# Nanobody variants against ribosomal protein uL13

The target was large ribosomal subunit protein uL13 from Picrophilus torridus.

Target sequence: MIYIDASNHIYGRLSSYVAKKLLNGESITIVNASKVVITGRKEFIIDKFNNLRNTGSIRKGPYYPKTADRILKRSIGDMLPKKKTHGMEALKRCMVYANVPKSLENKNFERIESAMNKKVTGFITLGEISKILGETYE

Starting nanobody, numbered sequentially along the chain: QVQLQESGGGLVQAGGSLRLSCAASGNIDGIKKMGWYRQAPGKEREFVAGIGLYRTYYADSVKGRFTISRDNAKNTVYLQMNSLKPEDTAVYYCAAKDYDTFEEYWGQGTQVTVSS

A model of the two together, with the target as the first chain:
Amino acid sequence: MIYIDASNHIYGRLSSYVAKKLLNGESITIVNASKVVITGRKEFIIDKFNNLRNTGSIRKGPYYPKTADRILKRSIGDMLPKKKTHGMEALKRCMVYANVPKSLENKNFERIESAMNKKVTGFITLGEISKILGETYE
Amino acid sequence: QVQLQESGGGLVQAGGSLRLSCAASGNIDGIKKMGWYRQAPGKEREFVAGIGLYRTYYADSVKGRFTISRDNAKNTVYLQMNSLKPEDTAVYYCAAKDYDTFEEYWGQGTQVTVSS
């Protein structure tokens, strides 16, 4: 079992790292998904997520997820092979939490250096995106 | 900060084959998906094929005839186009998606013309 503190990790890089480890047979628990970052232009990123939420209704399935943990887990799942034996089983070995649950407070969490955000500006967290997706626009 | 260079387009008779290449350069660390779109005169740009980390994607109109592949050492994506039809005539654009920034990058396009 690998325990990852996702704070200040870049969304795409963390997702690809986790997908690779899951395909190698590892089990992974991720905490602080609300503190994962996307390093592009904030307004552009917000617009992209709003469009995903608004256009998701043309699919005959659930709307795009609103919570940071589900957004991150969906990203990991999108990087895994098509739904068959390996892809579905791999995603089941991945647990994602928006914060740190009380039962995991004493775990030794890793940080993935290659996925760490190095920018001081020009990023938005999944927690901030989740808040925007769950609120009425005024 | 990402440049895409297409090559391999041209004129070919129906039933023939072409192989398109797209080389990516620049700050490509965040690029997790690359692919091909096409636009025929008077039509909207449409998806053709894509390649992610562990999966490939095809439009129904090209499935079974086109194969997308990648050479990671060269940061190059290929589209092998077999059994070409006049309906495949279009400008083919390489595209890449950066998953760190959500930016999308496009090549300048390469013409594919399929004569009957």
């Amino acid at each position: 079992m690998i325990y990852i503190d996702a704070s200040n990790h870049i969304y795409g890089r963390l997702s690809s790292y986790v997908a690779k480890k899951l395909l190698n047979g590892e089990s992974i628990t991720i905490v602080n998904a609300s503190k994962v970052v996307i390093t592009g232009r904030k307004e552009f990123i917000i617009d992209k997520f709003n469009n995903l939420r608004n256009t998701g209704s043309i699919r005959k399935g659930p709307y795009y997820p609103k919570t940071a943990d589900r957004i991150l887990k969906r990203s990991i799942g999108d990087m895994l092979p098509k739904k068959k034996t390996h892809g579905m089983e791999a995603l089941k070995r991945c647990m994602v939490y928006a914060n740190v649950p009380k039962s995991l407070e004493n775990k030794n969490f890793e940080r993935i250096e290659s996925a760490m955000n190095k920018k001081v500006t020009g990023f938005i967290t999944l927690g901030e995106i989740s808040k925007i997706l769950g609120e009425t626009y005024e | 900060q990402v440049q895409l260079q297409e090559s391999g387009g041209g004129l070919v008779q129906a039933g023939g084959s072409l192989r398109l290449s797209c080389a990516a350069s620049g700050n490509i660390d965040g690029i997790k998906k690359m692919g091909w779109y096409r636009q025929a005169p008077g039509k909207e740009r449409e998806f053709v094929a894509g390649i992610g980390l562990y999966r490939t994607y095809y439009a129904d109109s090209v499935k079974g005839r086109f194969t997308i592949s990648r050479d990671n050492a060269k940061n190059t994506v290929y589209l092998q186009m077999n059994s070409l039809k006049p309906e495949d005539t279009a400008v083919y654009y390489c595209a890449a998606k950066d998953y760190d920034t959500f930016e999308e990058y496009w090549g300048q396009g390469t013409q594919v013309t399929v004569s009957s």

All structures and binding outcomes here were computed, and none was measured.

## 1. D100T

Asp100, in the binder's CDR3, packed against the target's Ile10 and Arg13, formed a salt bridge with Arg13 and hydrogen-bonded to Thr39. With threonine there, computed binding went down sharply, and the nanobody could not be placed reliably. A hydroxyl probably could not replace the negative charge facing Arg13.

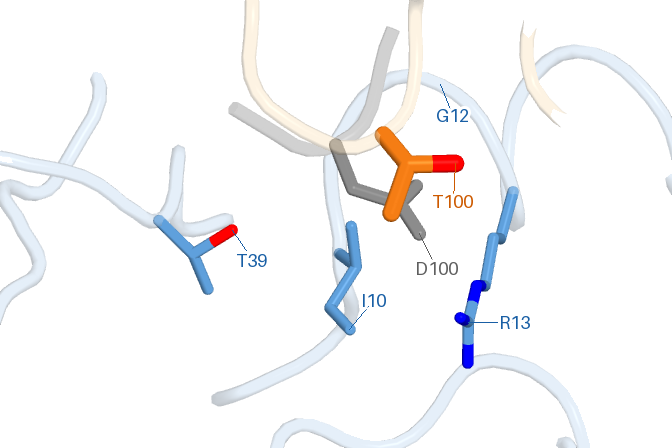
D100T beside target Ile10, Gly12, Arg13 and Thr39, with the old side chain gray, the new one orange and the target's residues blue. Dashes in these pictures mark polar contacts in a single prediction; the text counts only contacts that most of the models share.

## 2. D100L

Leucine replaced the same aspartate, the partner of target Arg13 and Thr39. The variant was predicted to bind far worse, with an uncertain binding position. Leucine resembles aspartate in shape but is nonpolar, which suggested that filling the space was not enough.

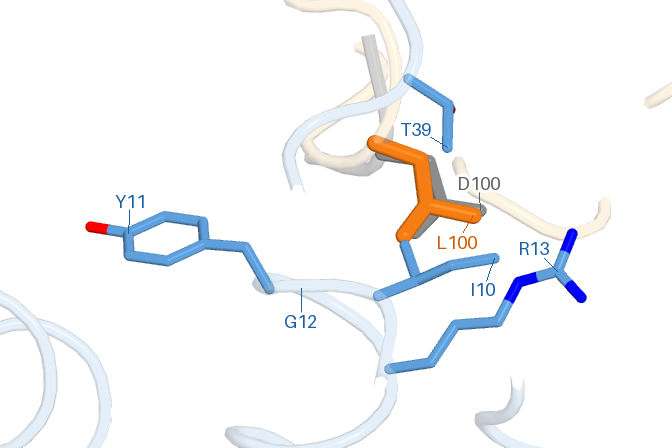
D100L, laid onto the earlier pose, near target Ile10, Arg13 and Thr39.

## 3. D100A

This swap trimmed the binder's Asp100 to alanine, removing the carboxylate that paired with target Arg13. The calculation strongly disfavored it and found no dependable docking. Alanine is unlikely to clash, so loss of the acid best explained all three swaps. The starting design remained the running best.

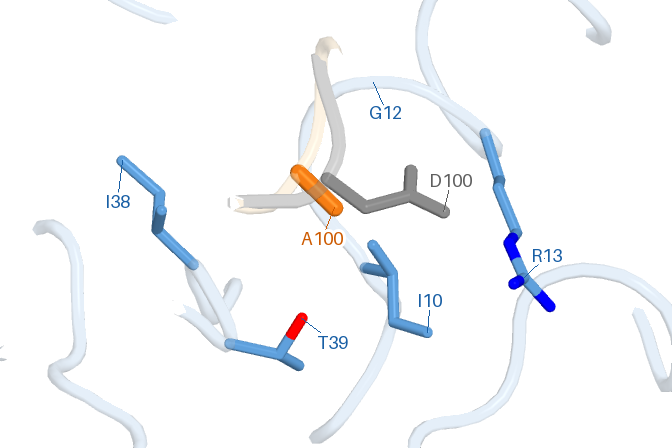
D100A, superimposed on the earlier pose, near target Ile10, Arg13 and Thr39.

## 4. Y99F + D100R + E103D

Three CDR3 residues changed together. Tyr99 had touched target Met79 and made a backbone hydrogen bond with Gly12, while Asp100 and Glu103 had paired with target Arg13 and Arg41, respectively. The variant came out far behind in the prediction, without a trustworthy complex. Putting arginine opposite Arg13 was the likeliest cause, and the two conservative swaps could not be judged separately.

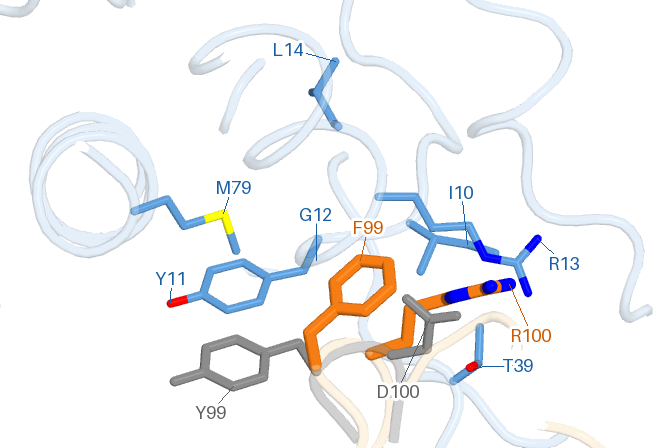
D100R and Y99F, laid onto the earlier pose, near target Gly12, Arg13, Thr39 and Met79.

## 5. L53V + Y54W + F102W

In the binder's CDR2, Leu53 had rested on target Ser16 and Met79, and Tyr54 on Leu23 and Pro81. In CDR3, Phe102 had sat among target Tyr11, Ile38, Lys48 and Phe49. The variant was predicted to bind better and became the running best.

Trp102 kept Tyr11, Ile38 and Phe49, gave up Lys48, and reached Ile71, Leu126 and Ile129. Trp54 lay along Met79, Leu80 and Pro81 and hydrogen-bonded to the Met79 backbone, while Val53 only grazed Asp78 and Met79. Elsewhere, binder Lys32 met Met79, Tyr99 met Ser75, and Arg55 sat close to the like-charged Lys82. Fuller filling of a hydrophobic pocket by Trp102 was a plausible source of the gain, though that swap was not isolated.

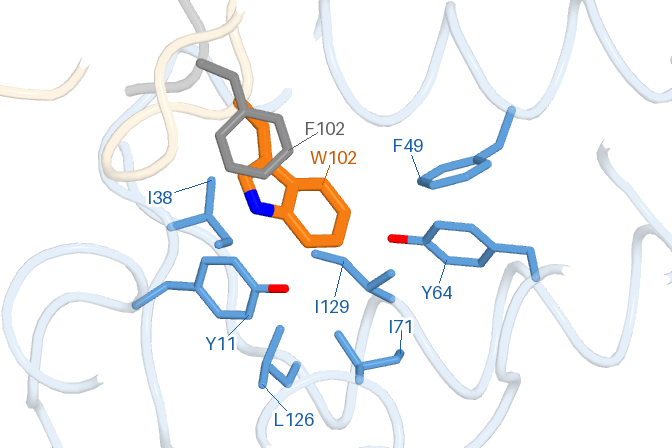
F102W among target Tyr11, Ile38, Phe49, Ile71, Leu126 and Ile129.

## 6. W54Y + T101D + W102F

Binder Trp54 had covered target Met79 to Pro81, Thr101 had touched Thr39 and Gly40, and Trp102 had filled the hydrophobic pocket. Computed binding fell steeply, and the docking became unreliable. Tyr54 and Phe102 had both been present in the starting complex, which cast suspicion on burying a new charge at 101. The smaller ring at 102 may also have contributed.

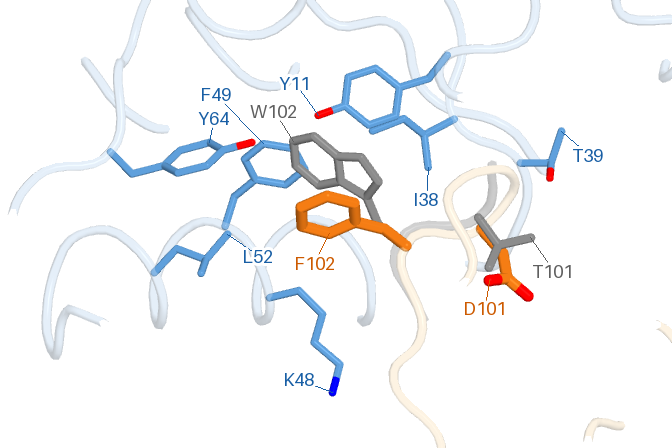
W102F and T101D near target Tyr11, Ile38, Thr39, Lys48 and Phe49.

## 7. W54Q + Y99G + E103Y

In the running best, Tyr99 packed against target Tyr11, Ser75, Asp78 and Met79 and hydrogen-bonded to Gly12 and Asp78. Trp54 lay on Met79 to Pro81, and Glu103 paired with Arg41. Replacing all three was predicted to destabilize the complex severely, leaving no well-defined arrangement. Two aromatic contacts and a salt bridge were removed at once, and any of these losses could have mattered.

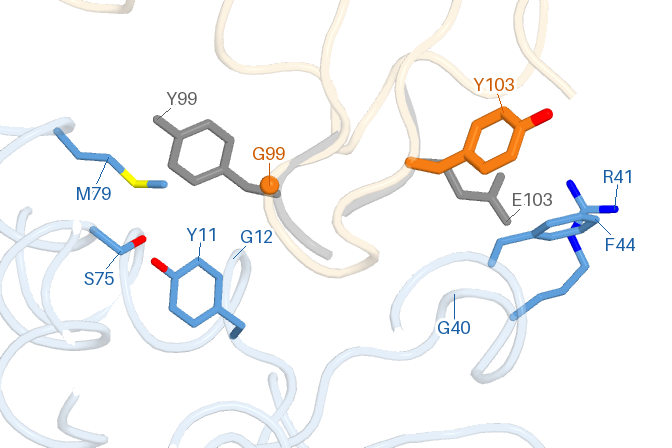
Y99G and E103Y, overlaid on the earlier pose, near target Tyr11, Arg41, Ser75 and Met79.

## 8. K32F + T101D + W102I

Lys32, in the binder's CDR1, had leaned on target Met79, Thr101 on Thr39 and Gly40, and Trp102 on the pocket walls. This variant was heavily disfavored by the calculation, which could not settle on a placement. Isoleucine probably underfilled the pocket, but Asp101, shared with variant 6, was also suspect, and the effect of Phe32 was unknown.

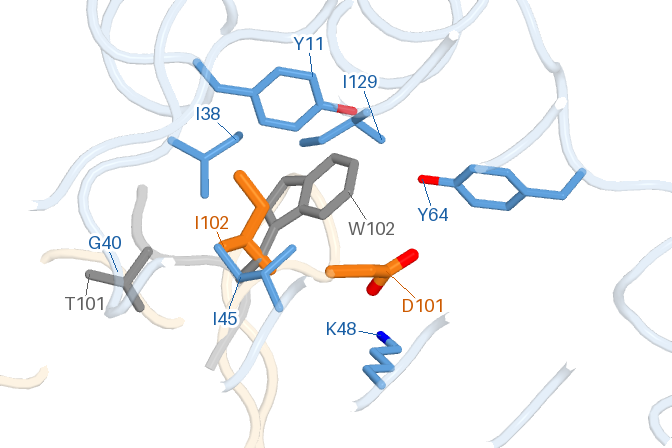
W102I and T101D, laid onto the earlier pose, near target Tyr11, Ile38, Gly40 and Ile129.

## 9. T101S

Serine removed one methyl group from binder Thr101, which had packed on target Thr39 and Gly40. Computed binding was essentially unchanged, and the running best kept threonine. Ser101 made a backbone-to-backbone hydrogen bond with Gly40, while the binder's Glu103 lost its salt bridge to Arg41. Either these changes offset each other or neither counted for much.

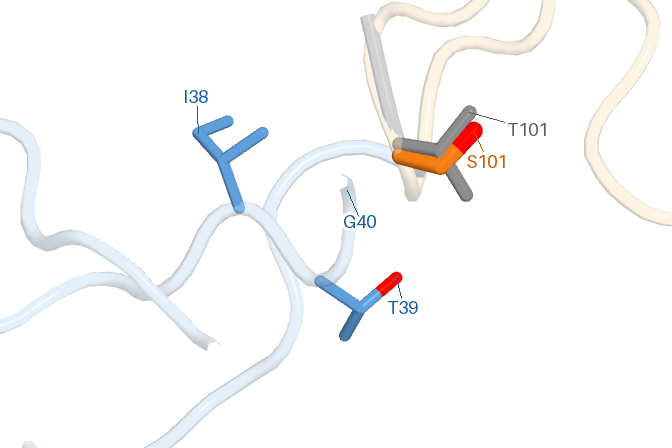
T101S beside target Ile38, Thr39 and Gly40.

## 10. W54Y

Binder Trp54, which packed on target Met79, Leu80 and Pro81 and hydrogen-bonded to the Met79 backbone, returned to tyrosine. The variant came out ahead in the prediction and became the running best.

Tyr54 lost the hydrogen bond but kept all three packing partners and regained Leu23. Next door, binder Arg55 formed hydrogen bonds to the backbone of target Gly77 and Leu80, and its close approach to Lys82 disappeared. The smaller ring may have let CDR2 seat more comfortably. This also suggested that the gain in variant 5 had come from Val53, Trp102 or both.

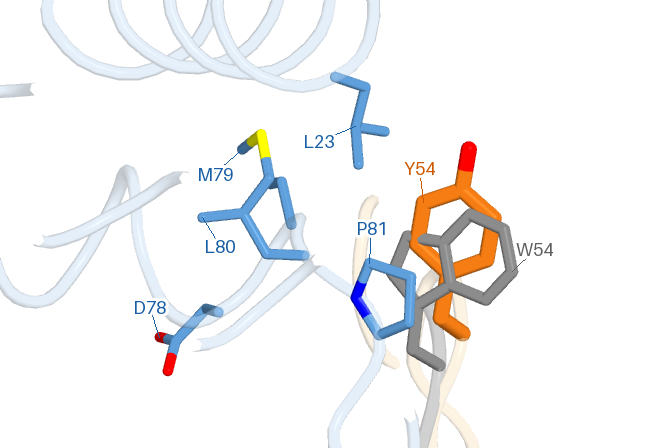
W54Y against target Leu23, Met79, Leu80 and Pro81.

## 11. K32R + Y99K + E104R

Binder Lys32 had touched target Met79, Tyr99 had spanned Tyr11, Ser75, Asp78 and Met79, and Glu104 had formed a salt bridge with Lys48. The variant was predicted to bind much worse, and its position on the target was unresolved. It lost the ring at 99 and added positive charge near a basic surface, including opposite Lys48. Either could have been responsible.

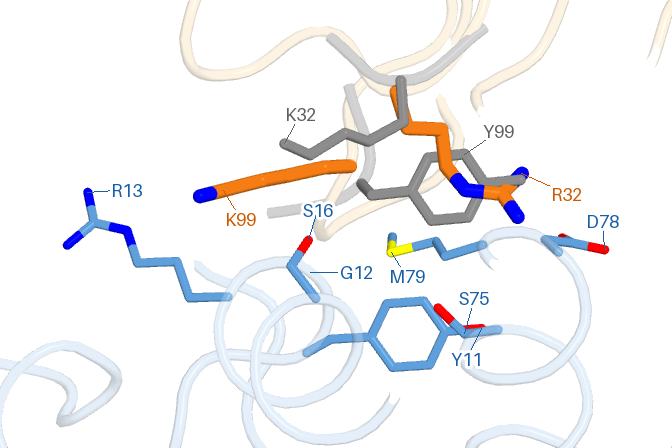
Y99K and K32R, superimposed on the earlier pose, near target Tyr11, Arg13, Asp78 and Met79.

## 12. R55E

This swap reversed the charge of binder Arg55, which had packed against target Lys82 and hydrogen-bonded to the backbone of Gly77 and Leu80. Computed binding went up, and Glu55 was carried into the running best.

Glu55 lay along Pro81, Lys82 and Lys83 and hydrogen-bonded to the backbone of both lysines. The backbone of binder Thr56 gained a hydrogen bond to Lys83 as well. No salt bridge appeared, so the benefit probably came from these bonds and from a better general charge match with this lysine-rich loop.

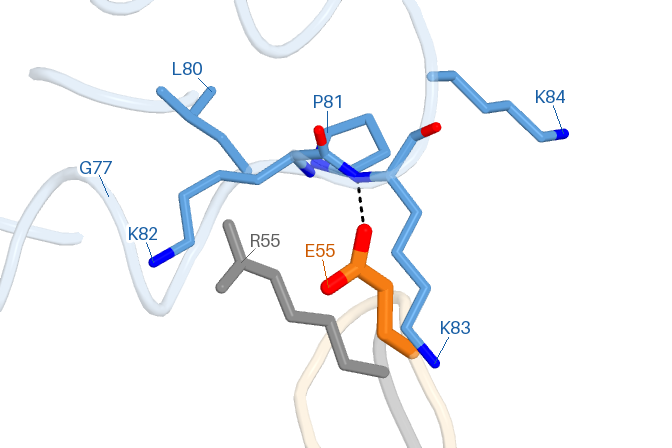
R55E beside target Gly77, Leu80, Pro81, Lys82 and Lys83.

## 13. T101W

Tryptophan replaced the small binder Thr101, which sat against target Thr39 and Gly40. The swap was predicted to destabilize the complex greatly, and no credible docked structure emerged. Since serine had been tolerated, the position probably lay too close to the target's loop to accept a large ring.

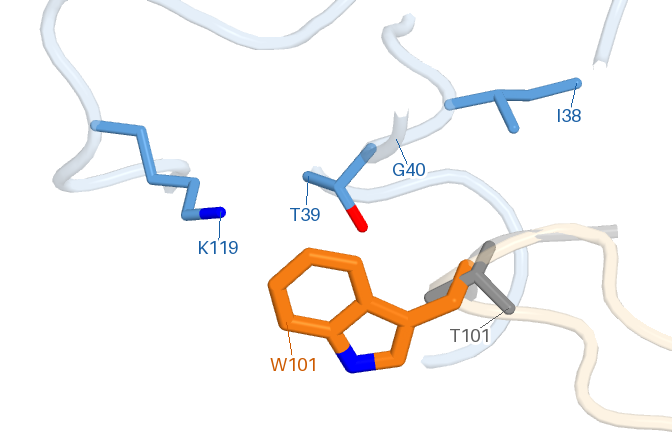
T101W near target Ile38, Thr39, Gly40 and Lys119.

## 14. Y99D

Aspartate replaced binder Tyr99, with its packing on target Tyr11, Ser75, Asp78 and Met79 and its hydrogen bonds to Gly12 and Asp78. The variant finished far behind in the prediction.

Asp99 only brushed Tyr11, Gly12 and Met79. Binder Thr101 gained a backbone hydrogen bond with Gly40, but Tyr54 lost Leu23, Thr56 lost its bond to Lys83, and Lys97 came close to the like-charged target Lys48. The short acid probably left a gap and brought negative charge toward Asp78, with effects that spread to CDR2.

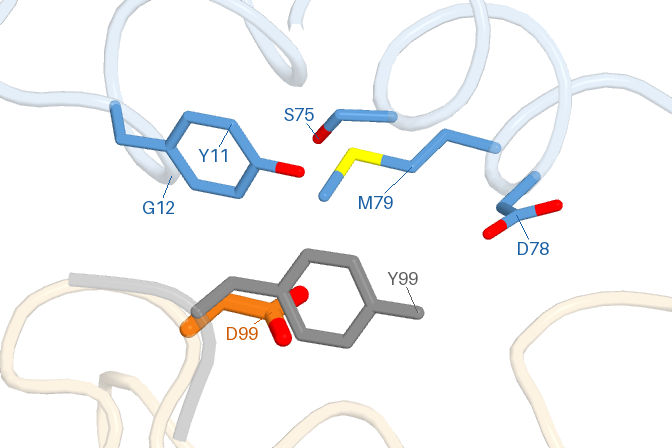
Y99D among target Tyr11, Gly12, Ser75, Asp78 and Met79.

## 15. K32I + E55L + Y99I

Aliphatic side chains replaced binder Lys32 on target Met79, Glu55 on the Pro81 to Lys83 loop, and Tyr99 between Tyr11 and Asp78. Computed binding dropped a long way, and the modelled placement was doubtful. Leucine and isoleucine could not supply the side-chain hydrogen bonds of Glu55 and Tyr99, which was a likely reason, although no swap was isolated.

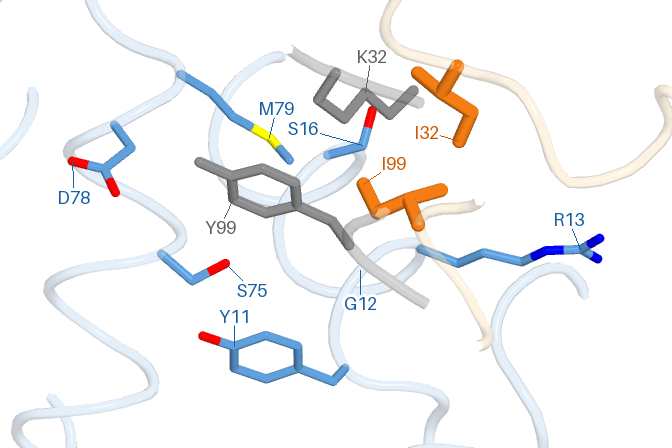
Y99I and K32I near target Tyr11, Ser75, Asp78 and Met79.

## 16. K33H + Y54W + E55Y

Lys33, in the binder's CDR1, had formed a salt bridge with target Asp78. Tyr54 had packed on Leu23 and Met79 to Pro81, and Glu55 had bonded to the backbone of Lys82 and Lys83. The calculation disfavored this variant by a wide margin and gave no firm binding mode. It undid two earlier gains and probably weakened the Asp78 pairing too, since histidine is shorter and mostly neutral.

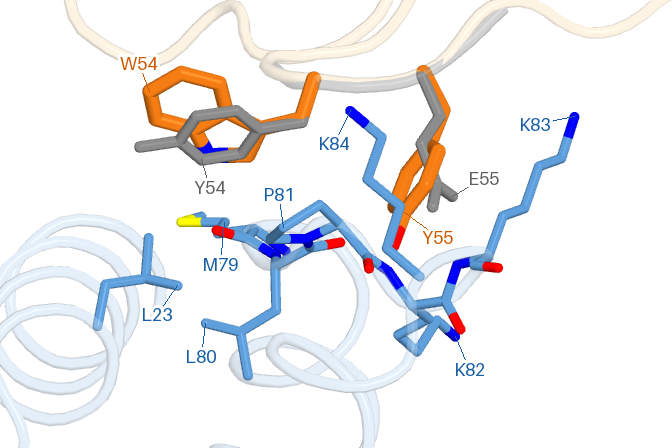
E55Y and Y54W, laid onto the earlier pose, along target Leu23, Met79, Pro81, Lys82 and Lys83.

## 17. E55K + Y57W + W102Y

Binder Glu55 had gripped the target's lysine-rich loop, Tyr57 had rested on Lys83, and Trp102 had occupied the pocket around Phe49. The variant was predicted to bind far worse and could not be docked with confidence. Lys55 restored a positive charge beside the target's lysines, and Tyr102 offered a smaller, hydroxyl-bearing ring to a hydrophobic site. Both were plausible causes, and the effect of Trp57 could not be separated.

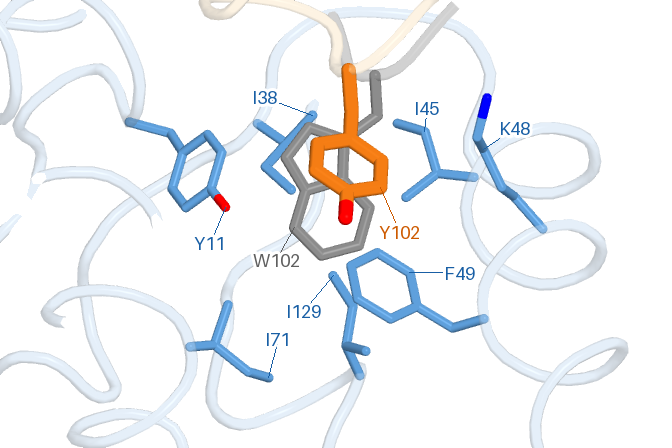
W102Y among target Tyr11, Ile38, Phe49, Ile71 and Ile129.

## The best design and what the target favored

Variant 12 was the best overall, differing from the start by L53V + R55E + F102W. It was predicted to bind far better than the starting nanobody, with a confidently modelled interface.

Final sequence: QVQLQESGGGLVQAGGSLRLSCAASGNIDGIKKMGWYRQAPGKEREFVAGIGVYETYYADSVKGRFTISRDNAKNTVYLQMNSLKPEDTAVYYCAAKDYDTWEEYWGQGTQVTVSS

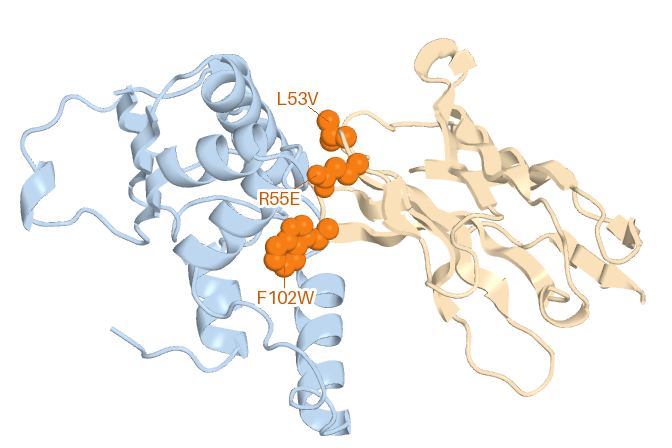
The whole final complex, with the target pale blue, the binder pale orange and the side chains that differ from the start as orange spheres.

The predictions favored a CDR3 anchored by Asp100 against target Arg13 and Thr39, and by Tyr99 across Tyr11, Ser75, Asp78 and Met79. Position 101 suited a small hydroxyl side chain, threonine or serine. Trp102 reached deep among Tyr11, Ile38, Phe49, Ile71, Leu126 and Ile129, although its benefit was never separated from that of Val53.

In CDR2, the calculation preferred tyrosine to tryptophan at 54, over Leu23 and Met79 to Pro81, and glutamate to arginine at 55, beside Lys82 and Lys83. Salt bridges from binder Lys33 to Asp78 and from Glu104 to Lys48 were present in the final model but never tested alone. The one from Glu103 to Arg41 was absent, so it appeared dispensable.

The predictions argued most directly against removing the acid at 100, replacing the ring at 99 with an acid, and adding bulk at 101. With less certainty, because the swaps came in groups, they also argued against aspartate at 101, smaller side chains at 102, and new positive charge facing the target's arginines and lysines.